# A minibinder against a bacterial Xaa-Pro dipeptidyl-peptidase-like domain

The surface this binder covers is built mostly from loops, with acidic, basic and nonpolar side chains lying close together. It belongs to a bacterial Xaa-Pro dipeptidyl-peptidase-like domain-containing protein, and the 64-residue minibinder meets it with helices and a C-terminal tail. Every structure and binding outcome here comes from computation, not measurement.

Target sequence: MHKPSFPVAAGETACLVLDGPVGPLEVVVDLPKADVPAQPIVAIICHPLSTEGGTLHNKVVTMTATTLREQGIATVRFNFRSVGGSAGEFDHGVGEQDDLKAVAAWVRSQRPDDRLWLAGFSFGSFVSLKAAAELQPEALISIAPPAGRWDFDGIAPPARWLVIQGEQDEIVDPQAVYQWLDTLDFPHELVRMPETSHFFHRKLIDLRGALTHGVKHWLGAAA

Starting binder: QEIDMSPEEAARLVRAIMRRIQRTDDEEEQERLQKQLRALIEHLRRQAASNDEARRLLRAVLRR

Structure prediction before any mutation:
């Protein structure tokens, strides 16, 4: 069983391999730079499906990681099973939850005093929402959650739940997202991004602003 | 466009364009690809109104 050490040097980017449920999982850890006060928070960020450019290098995923890192949060990106250097086969959002749980277990073993945040884009937001019932993160960030396309039965998001949705999204119907959220009995903060497509083309800077503003009041004090 | 395109070919192109949008650093190429993507999805939606294969393919490419 391989359990690599979580990096410790300020500003470090570490590329690691973990033992996942069906084989190796490729992981990238980014630590806050020395000139940013470190928060006792680790955020795990889930990528979308491969047909949407879904790897840990996805531009929305990378912007989310960069933005949280600038707030002093250590970030963990990983490739789901079957993606990049990660083993196994696509399991339609079921086994991908186990991949996320394995990464979270490793993070908690390495950083037991840190608070856990989850984030996800599109399919990644579905996986992280489903896994949140078990993982119980302090905060959850859902970017373009695919309402109406995946089965969200049984989700239990934390009270610190930020939802970001582009209003010109051609893949995930914005109205389906808003209507779905209206059916839920969970508090959430919704950011509707005008003139913004699914891939955030020419809107990645706006996404950074939405993320920075949306999480600012969660920094410092634990929920 | 005016070219007669099957639902299968349109769905294949949608998937290819989605992958390309994420790989390119060229802003003008991204803008062009975004316009193509919207046009192809709209083409599939029009076909899906009266074509079960197109409806199934549209659902598959949008299950993201």
């Amino acid at each position: 069983m391989h359990k690599p050490s979580f990096p410790v040097a300020a500003g470090e980017t570490a590329c690691l391999v973990l033992d996942g449920p069906v084989g190796p999982l490729e992981v990238v850890v980014d630590l806050p730079k020395a000139d940013v006060p470190a928060q006792p928070i680790v955020a795990i960020i889930c990528h979308p499906l491969s047909t949407e450019g879904g790897t840990l290098h996805n531009k929305v995923v990378t912007m989310t990681a960069t933005t949280l890192r600038e707030q002093g949060i250590a970030t963990v990106r990983f490739n789901f099973r079957s993606v990049g250097g990660s083993a196994g086969e696509f399991d339609h959002g079921v086994g991908e939850q186990d991949d996320l749980k394995a990464v979270a277990a490793w993070v908690r073993s390495q950083r037991p005093d840190d608070r856990l945040w989850l984030a996800g884009f599109s399919f990644g937001s579905f996986v992280s929402l489903k896994a949140a019932a078990e993982l119980q993160p302090e905060a959850l960030i859902s970017i373009a959650p695919p309402a109406g396309r995946w089965d969200f039965d049984g989700i239990a998001p934390p009270a610190r739940w930020l939802v970001i949705q582009g209003e010109q999204d051609e893949i995930v119907d914005p109205q389906a997202v808003y209507q779905w959220l209206d059916t839920l009995d969970f508090p959430h903060e919704l950011v509707r991004m005008p003139e913004t497509s699914h891939f955030f083309h020419r809107k990645l800077i706006d996404l950074r602003g939405a993320l920075t503003h949306g999480v600012k009041h969660w920094l410092g004090a634990a929920a | 466009q005016e070219i007669d395109m099957s639902p299968e070919e349109a769905a294949r192109l949608v998937r290819a364009i989605m992958r390309r949008i994420q790989r390119t650093d060229d802003e003008e190429e991204q803008e062009r690809l975004q316009k193509q993507l919207r046009a192809l999805i709209e083409h599939l939606r029009r076909q899906a109104a009266s074509n079960d294969e197109a409806r199934r393919l549209l659902r598959a490419v949008l299950r993201r």

Each variant is made from the baseline, meaning the leading design at that point, and is compared with it.

## Helix 2 and the binder's loops

The variant with glutamate 27 to methionine and glutamate 31 to glutamine is predicted to bind the target worse. In the baseline, the binder's Glu31 hydrogen-bonds to target His201 and forms a salt bridge with target Arg202, while Glu27 only grazes that pair. The variant has no reliable predicted placement. Removing negative charge beside an arginine is a plausible cause, though neither swap can be blamed individually.

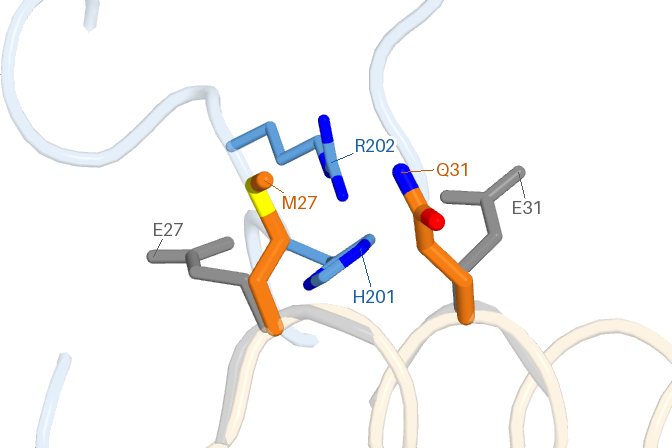
Glutamate 27 to methionine and glutamate 31 to glutamine, overlaid on the earlier pose near target His201 and Arg202, with old side chains gray, new ones orange and target residues blue. These views use one predicted model apiece and draw its polar contacts as dashes; only those that persist from model to model count as bonds in the text.

Against the baseline, arginine 38 to aspartate with leucine 62 to phenylalanine likely loses on predicted binding. Arg38, on helix 2, donates a hydrogen bond to the backbone of target Gln168, and Leu62, in the tail, rests against target Arg149 and Ile171. Aspartate cannot supply that bond, and phenylalanine may be too bulky, but the complex is too uncertain to test either idea.

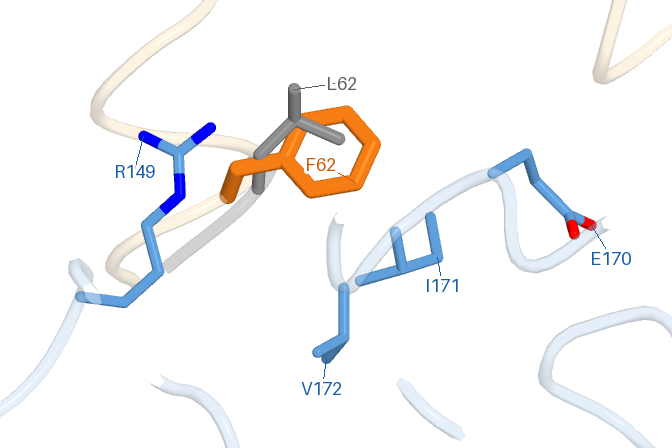
Leucine 62 to phenylalanine, overlaid on the earlier pose with target Arg149, Glu170, Ile171 and Val172.

Glutamate 31 to lysine plus glutamine 34 to alanine is expected to make a looser binder. Both binder positions originally contact target His201, and the variant finds no convincing pose. Lysine would put a positive charge beside target Arg202, while alanine would remove most of the side chain lying against the histidine. Either could hurt.

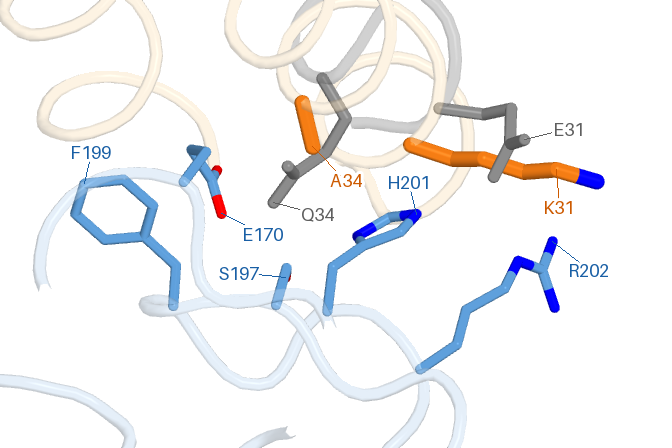
Glutamate 31 to lysine and glutamine 34 to alanine, with target Glu170, Ser197, Phe199, His201 and Arg202.

With aspartate 25 to serine and leucine 62 to phenylalanine, the predicted strength of binding shrinks. Asp25, in the loop after helix 1, only brushes target Lys59, and again the variant cannot be placed with confidence. Phe62 appears in both this pair and an earlier losing one, which makes it suspect without isolating it.

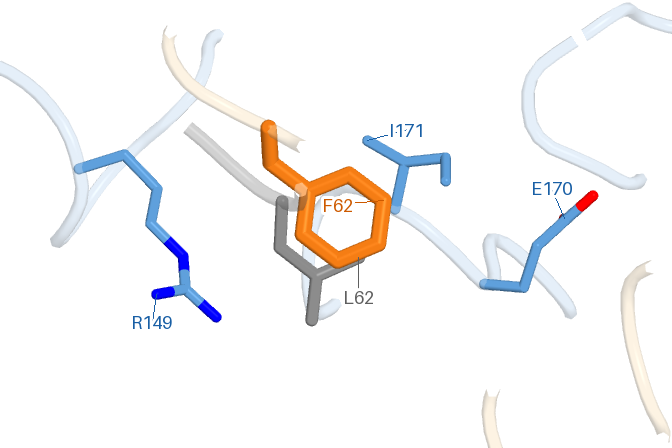
Leucine 62 to phenylalanine, superimposed on the earlier pose beside target Arg149, Glu170 and Ile171.

Think of glutamine 30 to asparagine as a predicted upgrade to binding. The binder's Gln30 lies against target His201, whereas the shorter Asn30 makes only glancing contact with His201 and Lys59. Elsewhere, binder Arg45 gains a hydrogen bond to the backbone of target Glu170. The local contacts don't explain the gain, though the helix may settle differently. Asn30 joins the baseline.

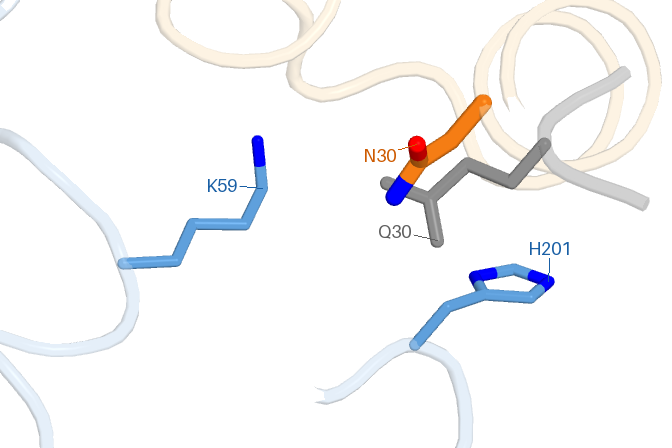
Glutamine 30 to asparagine, with target Lys59 and His201.

## The C-terminal tail

For arginine 64 to methionine, the computed result is much tighter binding. The binder's terminal arginine lies against target Leu49, Glu52 and Ile171. Methionine keeps the last two, reaches Pro48 and Phe199, and hydrogen-bonds through its backbone to Ser122 and the backbone of Phe123. Binder Arg19 also gains a hydrogen bond to the backbone of target Thr51.

A flexible, uncharged side chain seems to fit this largely nonpolar spot, letting the backbone settle near its partners. Met64 is carried forward.

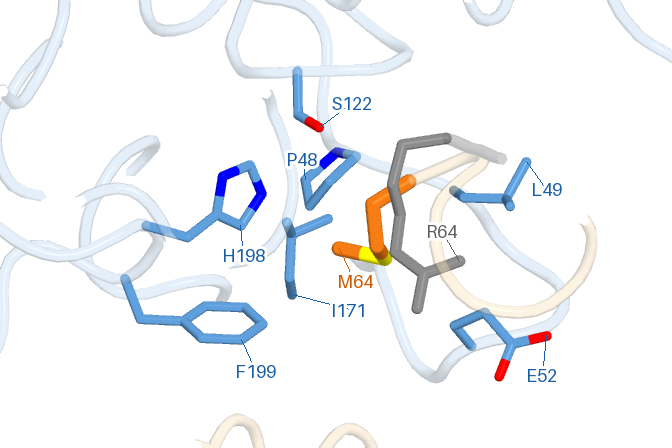
Arginine 64 to methionine, with target Pro48, Leu49, Glu52, Ser122, Ile171, His198 and Phe199.

The variant with asparagine 30 to histidine and methionine 64 to isoleucine is predicted to bind far worse. His30 sits against target His201, as Asn30 does in the current baseline, but Ile64 holds no lasting contact with the target. Binder Met18, Ile21 and Glu31 also lose contacts, although Arg38 now leans on target Glu170.

The contacts point toward position 64, where isoleucine's branch near the backbone may fit poorly despite being nonpolar. A contribution from His30 can't be excluded.

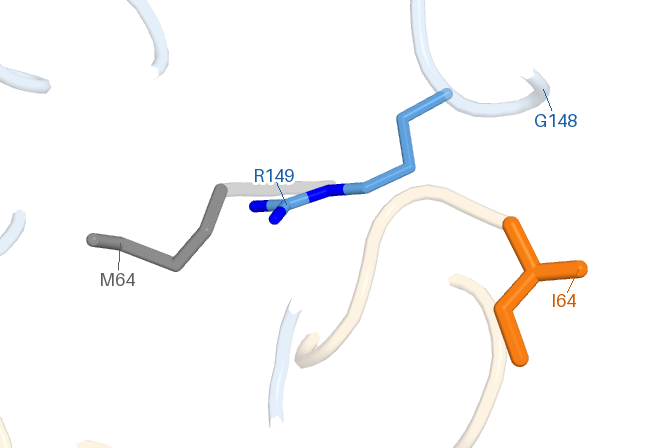
Methionine 64 to isoleucine, with the old binder overlaid on the new pose near target Gly148 and Arg149.

Against the baseline, arginine 63 to glutamine likely loses on modelled binding. Both binder residues hydrogen-bond to the backbone of target Arg149 and, through their own backbone, to Trp150. Only arginine also lies against the tryptophan, so its long side chain and flat, charged tip may provide useful packing. Binder Ile21 also loses its backbone hydrogen bond to target Lys59.

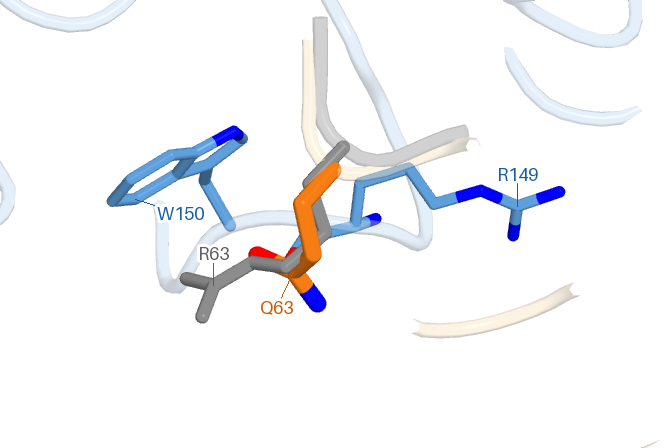
Arginine 63 to glutamine, with target Arg149 and Trp150.

## The helices around target Phe199 and His201

Glutamine 34 to methionine is expected to make the binder looser than the baseline. Either side chain rests on target His201, so the differences lie elsewhere. Binder Asp25 gains a salt bridge to target Lys59, and Glu27 moves against His201 and Arg202. However, binder Glu31 and Arg38 lose their hydrogen bonds to His201 and Gln168, and Met18 leaves target Glu52. In this setting, the trade appears unfavorable.

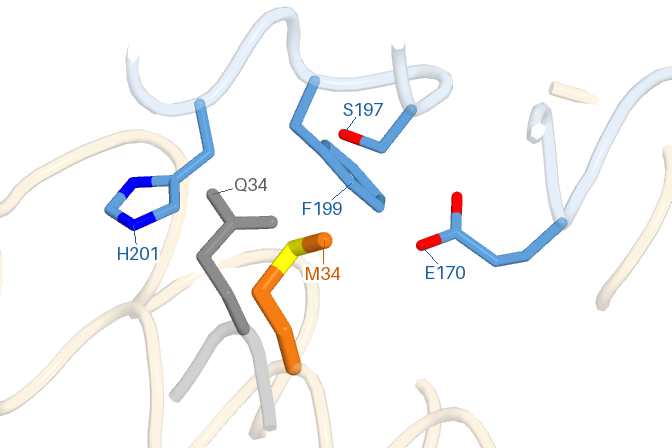
Glutamine 34 to methionine, with target Glu170, Ser197, Phe199 and His201.

For methionine 18 to lysine, the predicted strength of binding shrinks sharply. Met18, on helix 1, nestles against target Glu52 and Phe199, and the lysine variant has no dependable pose. Lysine could in principle pair with that glutamate, but on this baseline any such benefit seems too small to hold the interface together.

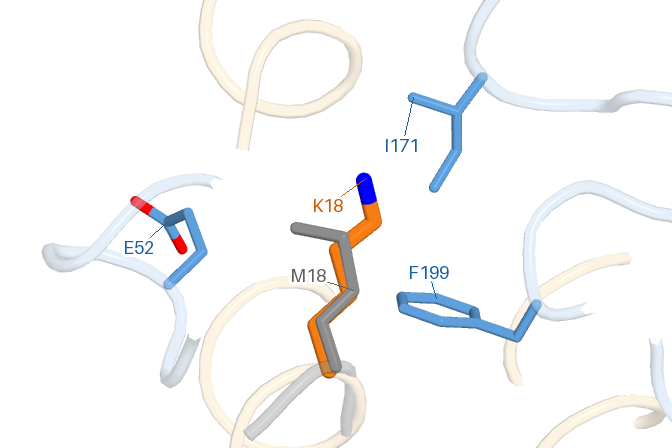
Methionine 18 to lysine, overlaid on the earlier pose with target Glu52, Ile171 and Phe199.

Think of leucine 37 to glutamate with arginine 38 to methionine as a large predicted downgrade. The binder's Leu37 sits against target Glu170 and Phe199, while Arg38 forms a salt bridge with Glu170 and hydrogen-bonds to the Gln168 backbone. No trustworthy complex emerges. Together the swaps remove a positive partner for Glu170 and put a negative charge beside it, which plausibly explains the drop.

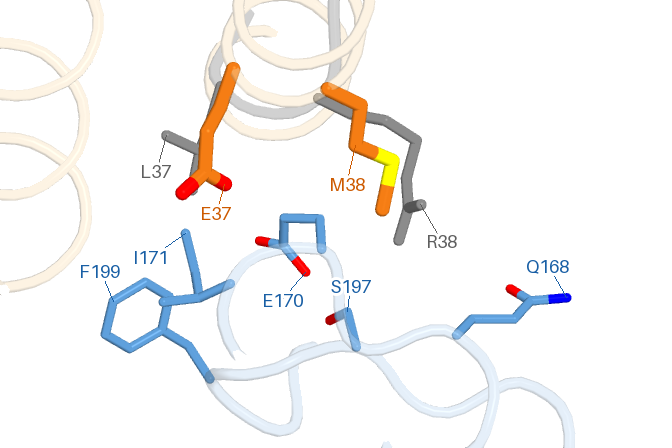
Leucine 37 to glutamate and arginine 38 to methionine, with target Gln168, Glu170, Ile171, Ser197 and Phe199.

Methionine 18 to lysine together with asparagine 30 to glutamate is computed to bind more tightly. Lys18 forms a salt bridge with target Glu52 and keeps methionine's contact with Phe199. Where Asn30 simply touches target His201, Glu30 also hydrogen-bonds to it and forms a salt bridge with Lys59. Binder Arg15, Arg19 and Met64 gain contacts, while Arg63 loses its hydrogen bonds to target Arg149 and Trp150.

Since Lys18 alone loses on the same baseline, Glu30 makes the difference, perhaps by steadying a pose in which the lysine can pair. Whether Lys18 adds anything over methionine here is untested. Both swaps enter the baseline.

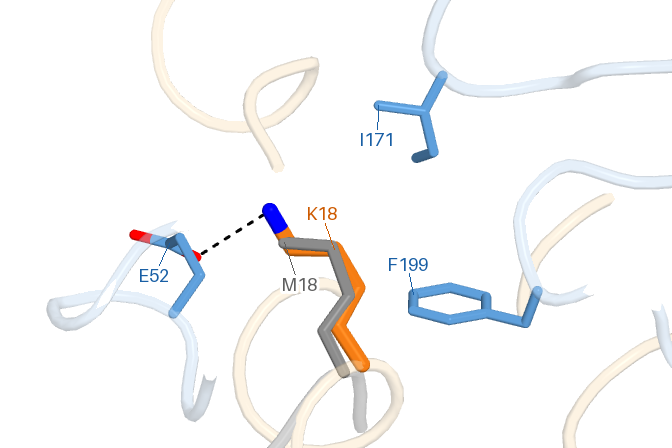
Methionine 18 to lysine, with target Glu52, Ile171 and Phe199.

The variant with glutamate 31 to aspartate and glutamine 34 to methionine is predicted to bind the target better. Asp31 keeps the hydrogen bond to target His201 and adds a salt bridge to Arg202, which Glu31 lacks in this baseline. Met34 gives up glutamine's hydrogen bond to target Glu170 but lies across both Phe199 and His201. Binder Glu27, Arg38 and Arg59 gain contacts, while Gln22, Ile41 and Met64 shed some.

Met34 loses by itself on an earlier baseline, so its value seems to depend on its neighbors. Asp31 is never tested alone, and both swaps are kept.

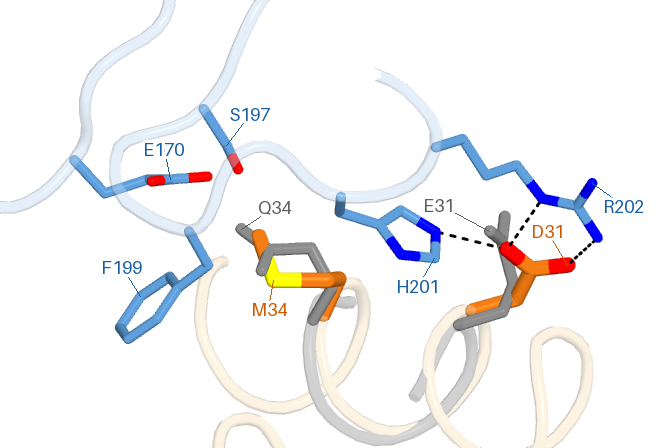
Glutamate 31 to aspartate and glutamine 34 to methionine, with target Glu170, Ser197, Phe199, His201 and Arg202.

## Helix 3 and the far end of helix 2

Against the baseline, arginine 59 to aspartate likely ties on predicted binding. The binder's Arg59, on helix 3, hydrogen-bonds through its backbone to target Arg149 but also brings a like charge close to it. Asp59 hardly reaches that arginine, so relief from repulsion may offset the lost bond. The baseline keeps Arg59.

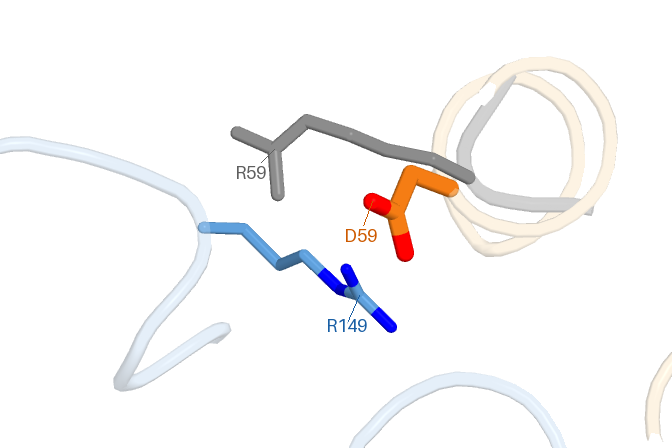
Arginine 59 to aspartate, with target Arg149.

Glutamine 47 to glutamate is expected to make the binder neither tighter nor looser. Neither side chain at this helix 2 position stays in touch with the target, which fits the lack of effect. Gln47 remains.

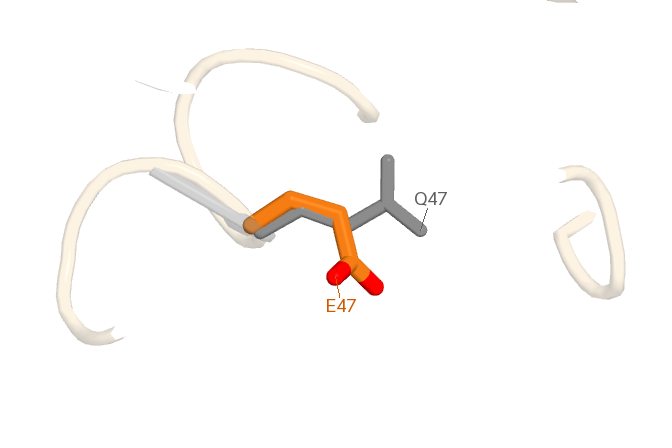
Glutamine 47 to glutamate, with no target residue near enough to draw.

## What this target wants from a binder

The best design overall carries Lys18, Glu30, Asp31, Met34 and Met64. It is predicted to bind far better than the starting binder, with a confidently modelled interface.

Final binder: QEIDMSPEEAARLVRAIKRRIQRTDDEEEEDRLMKQLRALIEHLRRQAASNDEARRLLRAVLRM

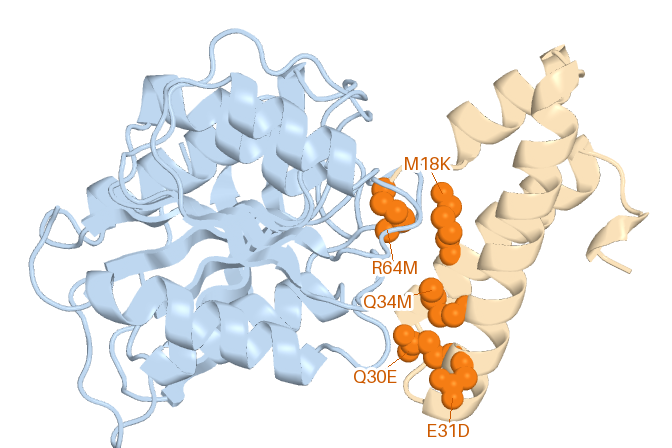
The whole final complex, with the target pale blue, the binder pale orange and side chains that differ from the start as orange spheres.

Most clearly, the predictions favor a flexible, nonpolar methionine at binder position 64, set among target Pro48, Ile171, His198 and Phe199 with its backbone hydrogen-bonded. They also favor acidic side chains at binder positions 27, 30 and 31, facing target Lys59, His201 and Arg202.

In the favored design, the binder's nonpolar Ile21, Met34 and Leu37 cover target Phe199, and Leu62 rests on Ile171. Its positively charged Lys18 and Arg38 pair with target Glu52 and Glu170, and arginine is preferred to glutamine at position 63. Positions 47 and 59 tolerate the acidic swaps tried.

The predictions discourage removing the negative charge at binder position 31, placing acids at 37 or 38, and using phenylalanine at 62 or isoleucine at 64, although all of these come from paired swaps. They also argue against adding Lys18 or Met34 in isolation, since each is favored only alongside other changes.